# Antibody design against a glutaredoxin active-site surface

## The surface and the starting design

The antibody in these notes covers one continuous patch of a glutaredoxin family protein from a Chloroflexota bacterium. Glutaredoxins are small redox proteins whose active site carries a cysteine motif at the start of a helix, and that motif lies within the patch. The surface mixes three kinds of chemistry: an aromatic and proline-rich ridge, a set of basic side chains on neighboring helices, and a shallow greasy area formed largely by loops.

Target sequence: MSMKEVKIYSTPYCPWCKKTKKLLEDNGITYQDFDVAADRTAREEMISKAGQMAVPVIEIDGDFAIGYDEGWLTQKRGL

The binder is an antibody Fv, made of a heavy variable domain (VH) and a light variable domain (VL). Residues are numbered sequentially along each chain.

Starting design, VH and VL: VH: QVQLVQSGAEVKKPGASVKVSCKASGYTFTKYATSWVRQAPGQGLEWMGVIIPGDDPHYAQKLQGRVTMTTDTSTSTAYMELRSLRSDDTAVYYCARDRFFTLDVWGQGTTVTVSS VL: DIQMTQSPSSLSASVGDRVTITCRASEDISGMLSWYQQKPGKAPKLLIYAASKLHTGVPSRFSGSGSGTDFTLTISSLQPEDFATYYCQQSLTPFTFGQGTKLEIK

The predicted pose of the binder on its target:
Amino acid sequence: MSMKEVKIYSTPYCPWCKKTKKLLEDNGITYQDFDVAADRTAREEMISKAGQMAVPVIEIDGDFAIGYDEGWLTQKRGL
Amino acid sequence: QVQLVQSGAEVKKPGASVKVSCKASGYTFTKYATSWVRQAPGQGLEWMGVIIPGDDPHYAQKLQGRVTMTTDTSTSTAYMELRSLRSDDTAVYYCARDRFFTLDVWGQGTTVTVSS
Amino acid sequence: DIQMTQSPSSLSASVGDRVTITCRASEDISGMLSWYQQKPGKAPKLLIYAASKLHTGVPSRFSGSGSGTDFTLTISSLQPEDFATYYCQQSLTPFTFGQGTKLEIK
């Protein structure tokens, strides 16, 4: 029962967000994508939870990373 | 010292192409995006696109089809090529280090003049 | 597209004055706004990011405030080297710059 444990706060215009999503997809990791440019509620949630106004913000099991961090993602999800 | 150094000024005719280089130093080139911004004489700033080294660029919709952005990681250099030049492409072209859609380091600018 | 409108288009002030420049977004951008300074013949320079955070090396007389749609750049005590054009820029979508505010020193 570990489906959809990865959330990414992103925009379609963010090259690091695209790179993060590609890394997850290449490793078969399911994620929920929250478009903070289109969804103000998701944007405010990102800011409230992570304290950041920059994308991507990645949440795995309640832990957060700001920006693309392949090492953190690999370690956290076995990537 | 973090620095972006651009190629020299260009004079072109309508219909030609121009390729501007932007050499980075003082930081890890592959860890940052590079954006390109232009400024027509007496006008404001216009964003053109962004590229991460090794990945596909994202272009401003107005320029889609006419612009190509590339990188060479072995020389820490970004390139922007604009094709089918028109007189209204006359501008100063800047490269800038892009950190989360914030342009914290800028090149000196490259003047491109398009005249018949 | 998100439009950024700056006010005023230009202003003159004396050394030592407190100067305020405003920027309005056409829709809510939270705090995703940067301010740039550009002197004649030079590239722009980042002053403020995330609406209120001072970029490294920028004098503390510069400050930024605002959230949502209304933002302010303040120079608390104007210096002769502050003659420049100032631009705001939203960073929520593909970059949109304000039209600029030209600051002239009397």

On the target, Y13, C14, P15 and W16 form the ridge, K18 and K19 follow on the same helix, and R40 and R43 supply positive charge on another. M53 and A54 contribute to the greasy area.

In the starting design, VH I52 packed against target P15 and W16, while VH V50 also met P15. VH F100 and F101 reached the active-site loops, touching A54, G67, C14 and P15. VH D55 formed a salt bridge with K19. On the other side, VL D28 paired with R40 and R43, VL S30 hydrogen-bonded to R43 and E44, and VL L92 packed against A37 and R43. VL T93 and P94 rested on Y13.

Both the structures and the binding outcomes below were computed from models of the complex; none was measured.

Each variant is compared with the current lead, which at the outset is the starting design.

## VL S30G/P94E

This variant joined two mutations in VL, S30G in CDR-L1 and P94E in CDR-L3. Together they were predicted to impair binding, so the starting design remained the current lead. S30 had hydrogen-bonded to target R43 and E44, whereas G30 made only slight contact with M53. At the other site, E94 still packed against Y13, as P94 had. VH F100 also lost its contact with A54. The missing polar side chain at position 30 may have contributed, but the pair alone could not show which mutation was responsible.

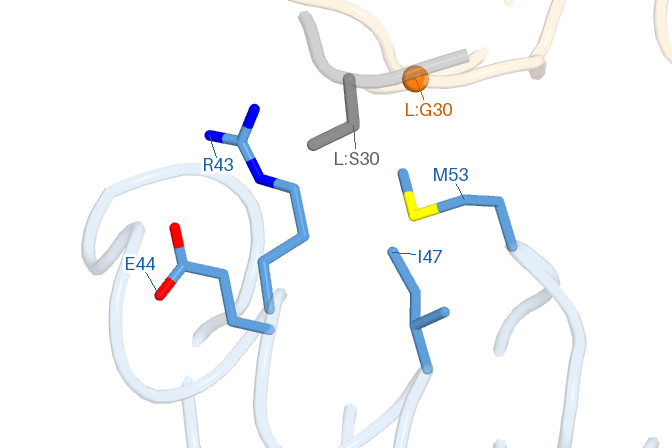
Close-up of VL S30G, with the old side chain in gray, the new residue in orange, and target residues R43, E44, I47 and M53 in blue. Each close-up shows one of several predicted models, with close polar atoms joined by dashes; the discussion ignores those that don't recur across predictions.

## VH F101Y

F101Y, in CDR-H3 of VH, was predicted to be harmless: computed binding stayed about level, and the lead did not change. F101 had packed against target C14 and P15. Y101 kept the contact with C14 and added a hydrogen bond to its backbone, but no longer packed on P15. The new polar contact may roughly have offset the lost packing, since tyrosine keeps the aromatic ring and adds a hydroxyl.

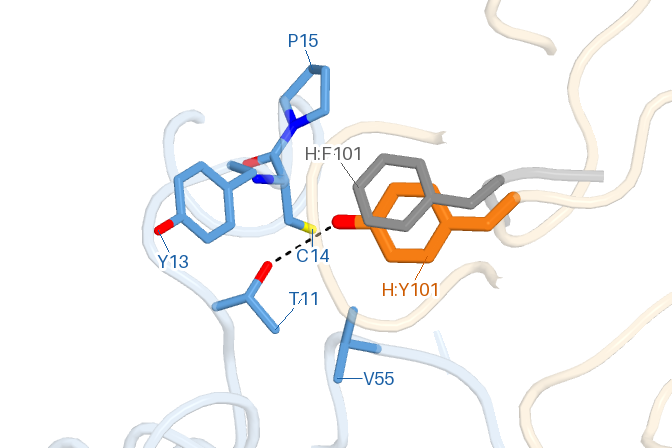
Close-up of VH F101Y beside target residues T11, Y13, C14, P15 and V55.

## VH T30I/K31R

Two neighboring CDR-H1 mutations in VH, T30I and K31R, left computed binding about where it was. The current lead was still the starting design. Both original residues sat at the fringe of the interface, each with only a light touch on target W16, and both replacements did the same. With so little contact before or after, a small effect is unsurprising, although the pair does not separate the two contributions.

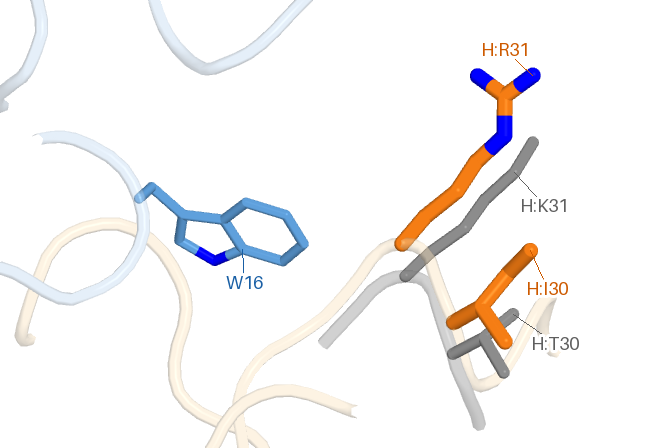
Close-up of VH T30I and K31R beside target residue W16.

## VH F101W

With F101W, VH carried a larger aromatic side chain in CDR-H3. The modelled interface neither clearly improved nor deteriorated, and the lead stayed in place. W101 kept F101's packing against target C14 and P15, extended it to A54 and V55, and hydrogen-bonded to the backbone of V55. Meanwhile, VH F100 lost its contact with G67. The added local contacts did not translate into a predicted gain; the loss at F100 may be part of the reason.

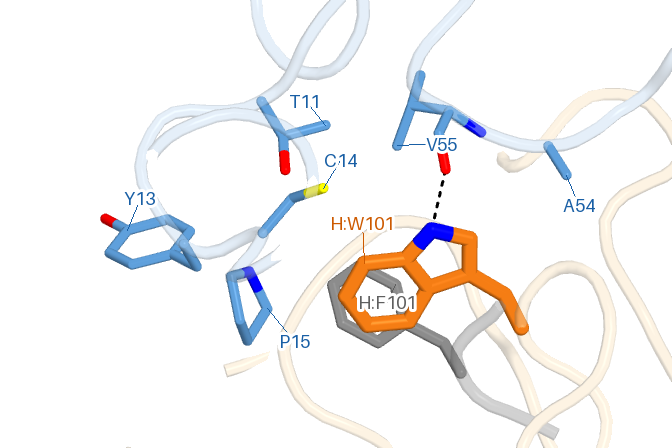
Close-up of VH F101W beside target residues T11, Y13, C14, P15, A54 and V55.

## VL S30D

S30D placed an acidic side chain in CDR-L1 of VL, and it was predicted to impair binding. The starting design therefore remained the lead. S30 had hydrogen-bonded to both R43 and E44 of the target. D30 formed a salt bridge with R43 and packed against R43 and I47, but its negative charge also lay close to that of E44. Repulsion between the two acids probably offset some of the attraction to R43.

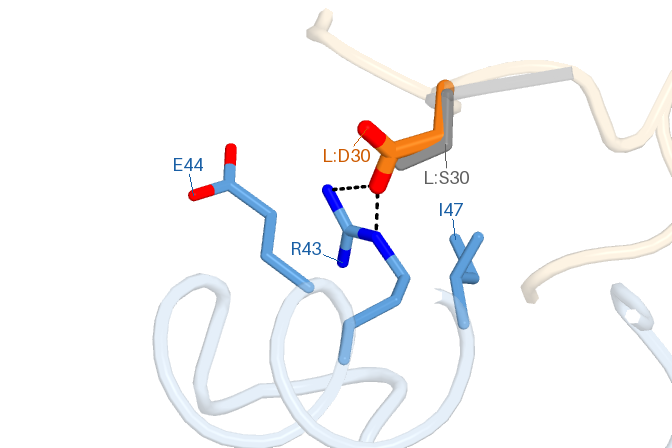
Close-up of VL S30D beside target residues R43, E44 and I47.

## VH K31R

Here K31R stood alone in CDR-H1 of VH. It was expected neither to help nor to hurt, and the current lead was kept. K31 had brushed target W16 at the edge of the interface, and R31 did likewise. The mutation also preserved the positive charge, so the side chain's chemistry changed little.

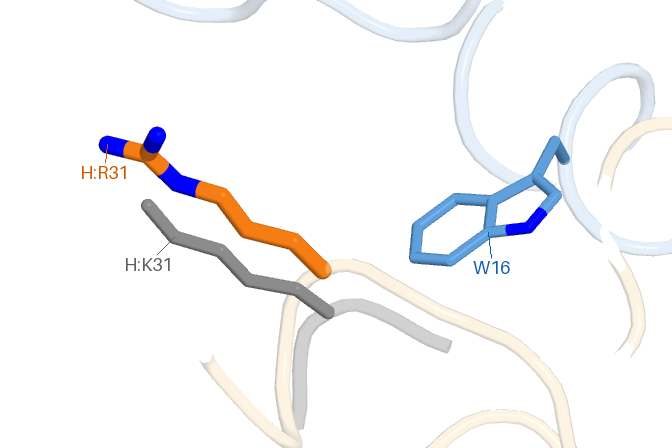
Close-up of VH K31R beside target residue W16.

## VH Y32Q

Y32Q replaced an aromatic CDR-H1 side chain in VH with a polar one. Computed binding was essentially unchanged, leaving the starting design as the lead. Y32 had made only marginal contact with target W16, and Q32 made a similarly marginal one. Losing the ring probably mattered little because it had so little packing to lose.

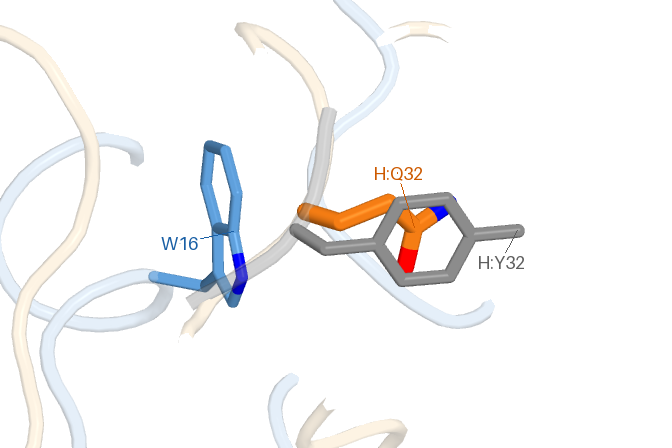
Close-up of VH Y32Q beside target residue W16.

## VH F100N

F100N, in CDR-H3 of VH, was predicted to be harmless, with no meaningful shift either way. The lead was unchanged. F100 had packed against target A54 and G67; N100 kept the contact with A54 but lost the one with G67. Asparagine is smaller and more polar than phenylalanine, so some loss might have been expected. The retained contact with A54 may explain why none appeared.

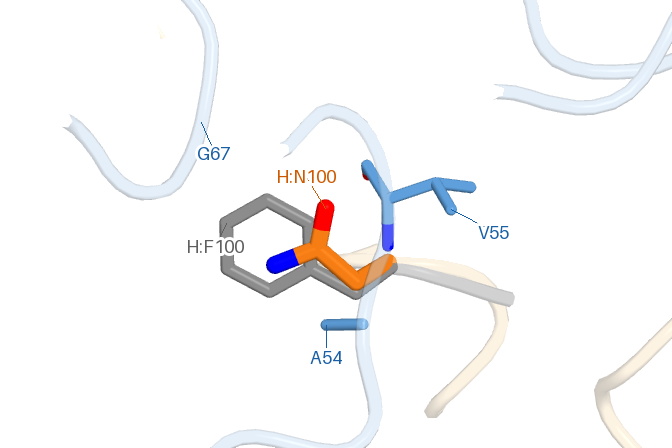
Close-up of VH F100N beside target residues A54, V55 and G67.

## VH Y32F

Y32F removed a hydroxyl from the same CDR-H1 position in VH while keeping the aromatic ring. The modelled interface held steady, and the starting design continued as the lead. As before, the side chain only grazed target W16, whether it was Y32 or F32. Such a peripheral position appears to tolerate both a polar and an aromatic replacement.

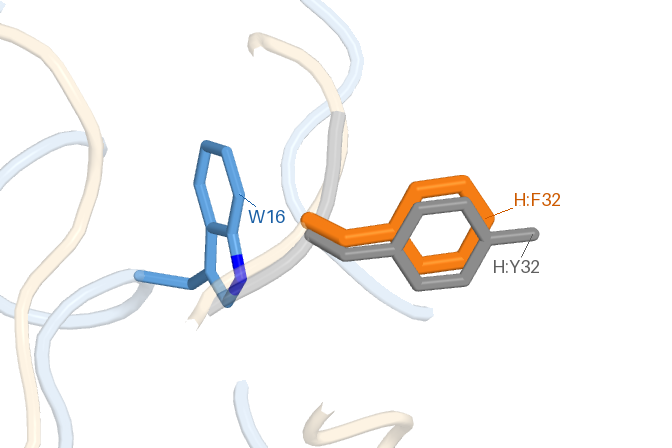
Close-up of VH Y32F beside target residue W16.

## VL P94E

P94E, in CDR-L3 of VL, was predicted to improve binding. It was carried forward, and the starting design with E94 became the current lead. P94 had packed against target Y13, and E94 packed there too. Elsewhere, VH F100 lost contact with G67, and VH F101 lost contact with P15. The listed contacts therefore do not explain the gain.

This result also clarifies the earlier S30G/P94E pair. Because P94E was favorable by itself, the poor outcome of that pair points to S30G, at least when the two were combined.

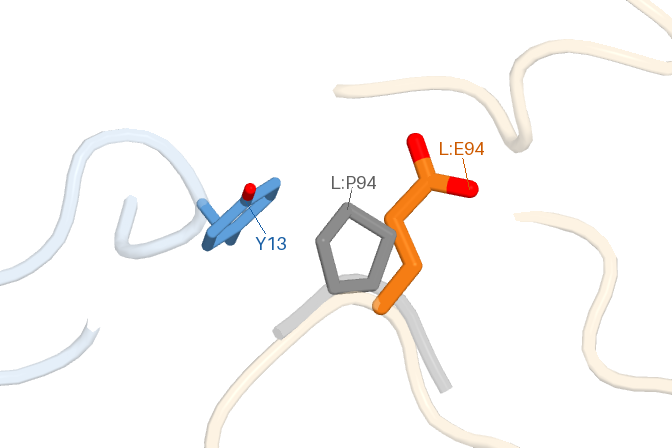
Close-up of VL P94E beside target residue Y13.

## VL S30Y/L92E

This variant combined S30Y in CDR-L1 with L92E in CDR-L3, both in VL. Computed binding went down sharply, and the P94E design remained the lead. In that lead, S30 hydrogen-bonded to target R43, while L92 packed against A37 and R43. The model could not place the variant reliably, so the new contacts of Y30 and E92 cannot be read. Exchanging greasy L92 for a charged residue beside A37 is a plausible liability, but the pair does not assign the damage to either mutation.

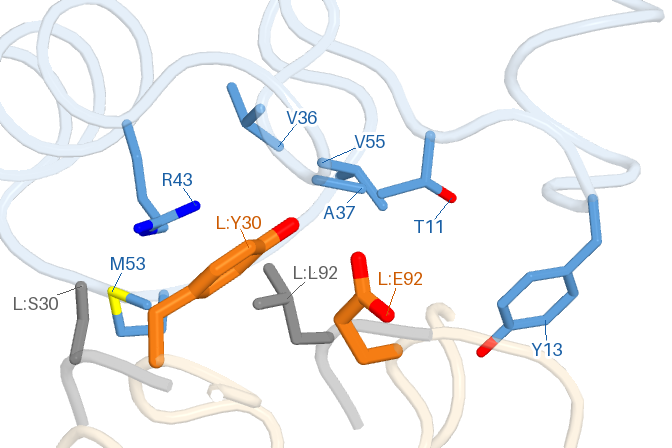
Close-up of VL S30Y and L92E beside target residues T11, Y13, V36, A37, R43, M53 and V55.

## VH P57E

P57E, in CDR-H2 of VH, was expected to help. The mutation was retained, giving a new lead with VL E94 and VH E57. P57 had no steady contact with the target, whereas the backbone of E57 hydrogen-bonded to K18. VL S30 regained its hydrogen bond to E44, but VH D55 lost its salt bridge with K19. A negative charge near this basic stretch may also have been favorable, although no salt bridge from E57 was modelled.

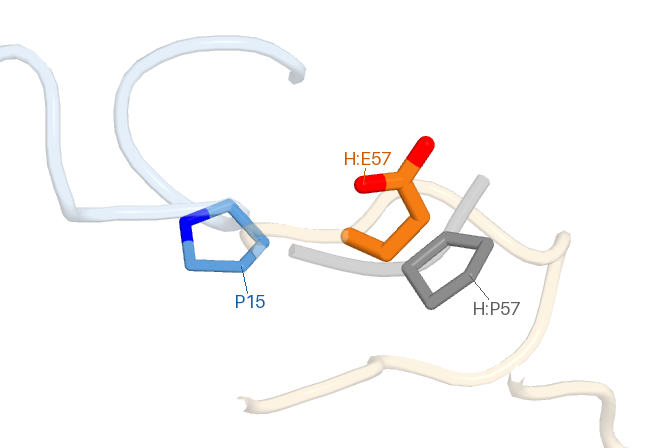
Close-up of VH P57E beside target residue P15.

## VL G31W

G31W introduced a large aromatic side chain into CDR-L1 of VL and was predicted to impair binding. The lead with E94 and E57 was retained. G31 had only lightly touched target M53, while W31 packed against I47. Nearby, VL D28 lost its salt bridge with R43, and VL S30 lost its hydrogen bond to E44. VH D56 gained a salt bridge with K22. The bulk of tryptophan may have disturbed the polar contacts beside it, at a cost that the new packing did not repay.

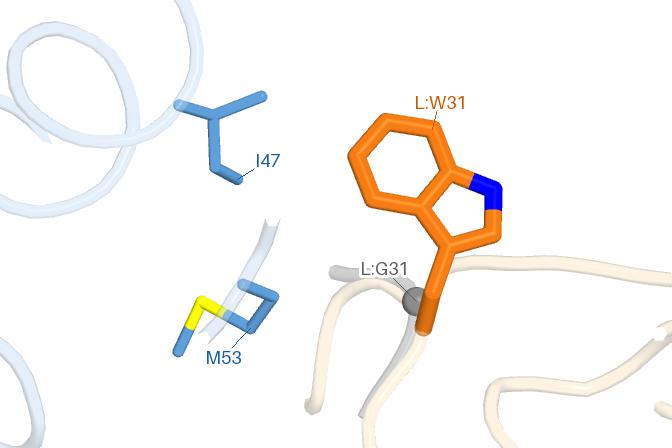
Close-up of VL G31W beside target residues I47 and M53.

## VH I52Y/VL L92D

This variant changed both chains, with I52Y in CDR-H2 of VH and L92D in CDR-L3 of VL. The modelled interface deteriorated markedly, so neither mutation was kept. In the lead, VH I52 packed against target P15, W16 and K19, and VL L92 packed against A37 and R43. The variant's predicted placement was too uncertain to support a reading of new contacts. Both mutations replaced greasy side chains at packed sites, which may have been costly, but their effects cannot be separated.

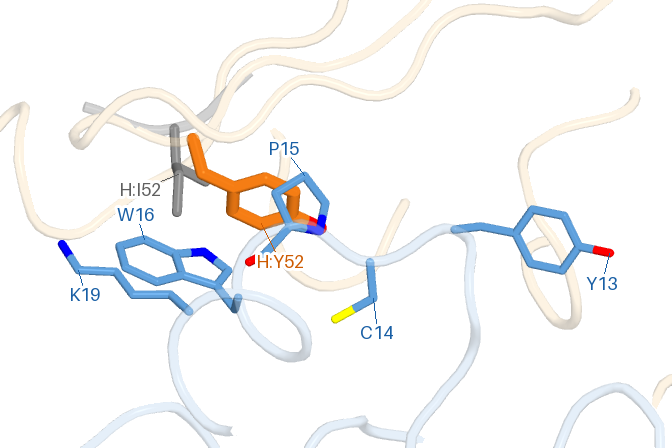
Close-up of VH I52Y, with the variant laid onto the earlier design's pose, beside target residues Y13, C14, P15, W16 and K19.

## VL S30Q

S30Q, in CDR-L1 of VL, was predicted to be harmful, and the lead again stayed as it was. S30 had hydrogen-bonded to target R43 and E44; Q30 instead packed against R43. VL D28 lost both its salt bridge and its backbone hydrogen bond to R43. On the VH side, D56 packed on K19 and formed a salt bridge with K22. Glutamine is polar like serine but larger, so its size may have disrupted the contacts around R43.

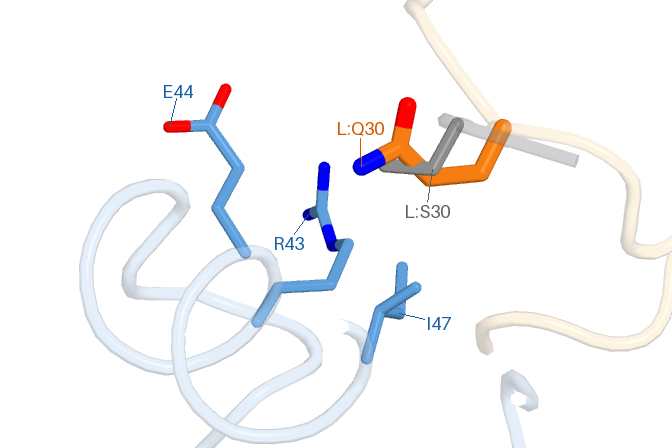
Close-up of VL S30Q beside target residues R43, E44 and I47.

## VH D56V/VL G31N

D56V in CDR-H2 of VH was joined with G31N in CDR-L1 of VL, and the pair was predicted to improve binding. Both mutations were carried forward, so the new lead held VL E94 and N31 together with VH E57 and V56. D56 had touched target P15 and K19 only lightly, whereas V56 packed against P15 and K18. G31 had made slight contact with M53, while N31 hydrogen-bonded to the backbone of G51.

Other contacts shifted too: VH F100 gained packing on Q52, VH F101 on M53, and VL M32 on I47, while VL S30 lost its hydrogen bond to E44. Added greasy packing and a new polar contact both fit the gain, but the two mutations were not separated.

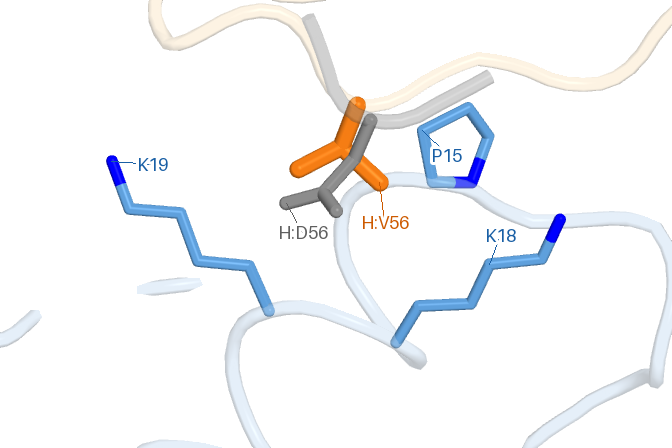
Close-up of VH D56V beside target residues P15, K18 and K19.

## VH F101I

F101I, in CDR-H3 of VH, was predicted to impair binding and was not carried forward. In the lead, F101 packed against target C14, M53, A54 and V55; I101 retained only a slight contact with M53. VH H58 gained a hydrogen bond to the backbone of P12. However, VH F100 lost its packing on Q52, VL N31 lost its hydrogen bond to G51, and VL M32 lost its packing on R43. Isoleucine is greasy but lacks an aromatic ring, and it probably filled this site less well.

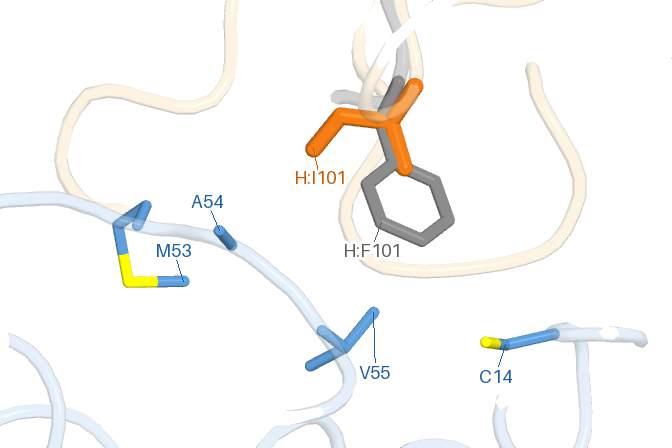
Close-up of VH F101I beside target residues C14, M53, A54 and V55.

## The final design

The best design overall was the lead carrying VL P94E, VH P57E, VH D56V and VL G31N. Its binding was predicted to be far better than that of the starting design, and its modelled interface was confident.

Final design, VH and VL: VH: QVQLVQSGAEVKKPGASVKVSCKASGYTFTKYATSWVRQAPGQGLEWMGVIIPGDVEHYAQKLQGRVTMTTDTSTSTAYMELRSLRSDDTAVYYCARDRFFTLDVWGQGTTVTVSS VL: DIQMTQSPSSLSASVGDRVTITCRASEDISNMLSWYQQKPGKAPKLLIYAASKLHTGVPSRFSGSGSGTDFTLTISSLQPEDFATYYCQQSLTEFTFGQGTKLEIK

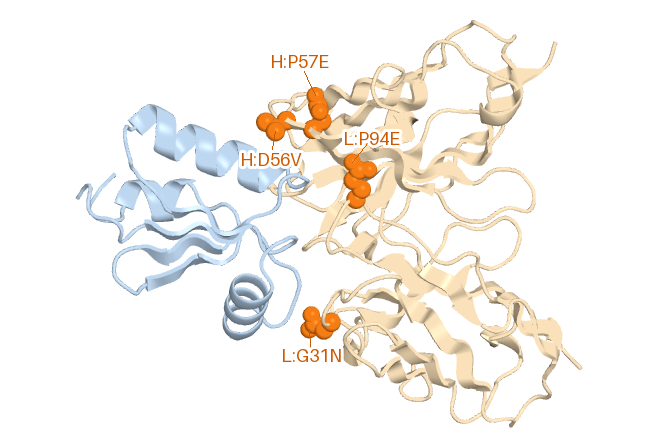
The whole final complex, with the target in pale blue, the binder in pale orange, and the side chains that differ from the start shown as orange spheres.

## What this target wants from a binder

The predictions favored a greasy VH surface against the ridge. In the final model, V50, I52 and V56 packed around P15, with I52 also reaching W16 and K19. Keeping I52 is the cautious choice, although its only replacement was paired with a change at VL L92. V56 looks useful, but its benefit was never separated from that of VL N31. At position 57, glutamate was favored over proline, alongside a backbone hydrogen bond to K18.

In CDR-H3, position 101 favored an aromatic side chain. Tyrosine and tryptophan were about level with phenylalanine in the starting design, while isoleucine was worse in the later lead. Position 100 was more permissive, at least in the starting design, where asparagine was tolerated. Positions 31 and 32 of CDR-H1 lay at the edge near W16, and the replacements there changed little.

On the VL side, the basic patch at R40 and R43 suited the acidic side chain of D28. Next to it, small, polar S30 was the best choice seen: aspartate and glutamine were each predicted to be worse, and the paired results also point against glycine. Tyrosine failed only in combination, so its own effect is unknown. At position 31, tryptophan was unfavorable, while asparagine appeared in a successful pair and hydrogen-bonded to G51.

L92 is best kept greasy, packing against A37 and R43. Both acidic replacements accompanied large predicted losses, though always with a second mutation. E94 was favored beside Y13 for reasons the contacts do not reveal. The broader lesson is to match greasy side chains to the ridge and loops, place acidic ones near the basic patch with E44 in mind, and avoid bulk where it may disturb the contacts around R43.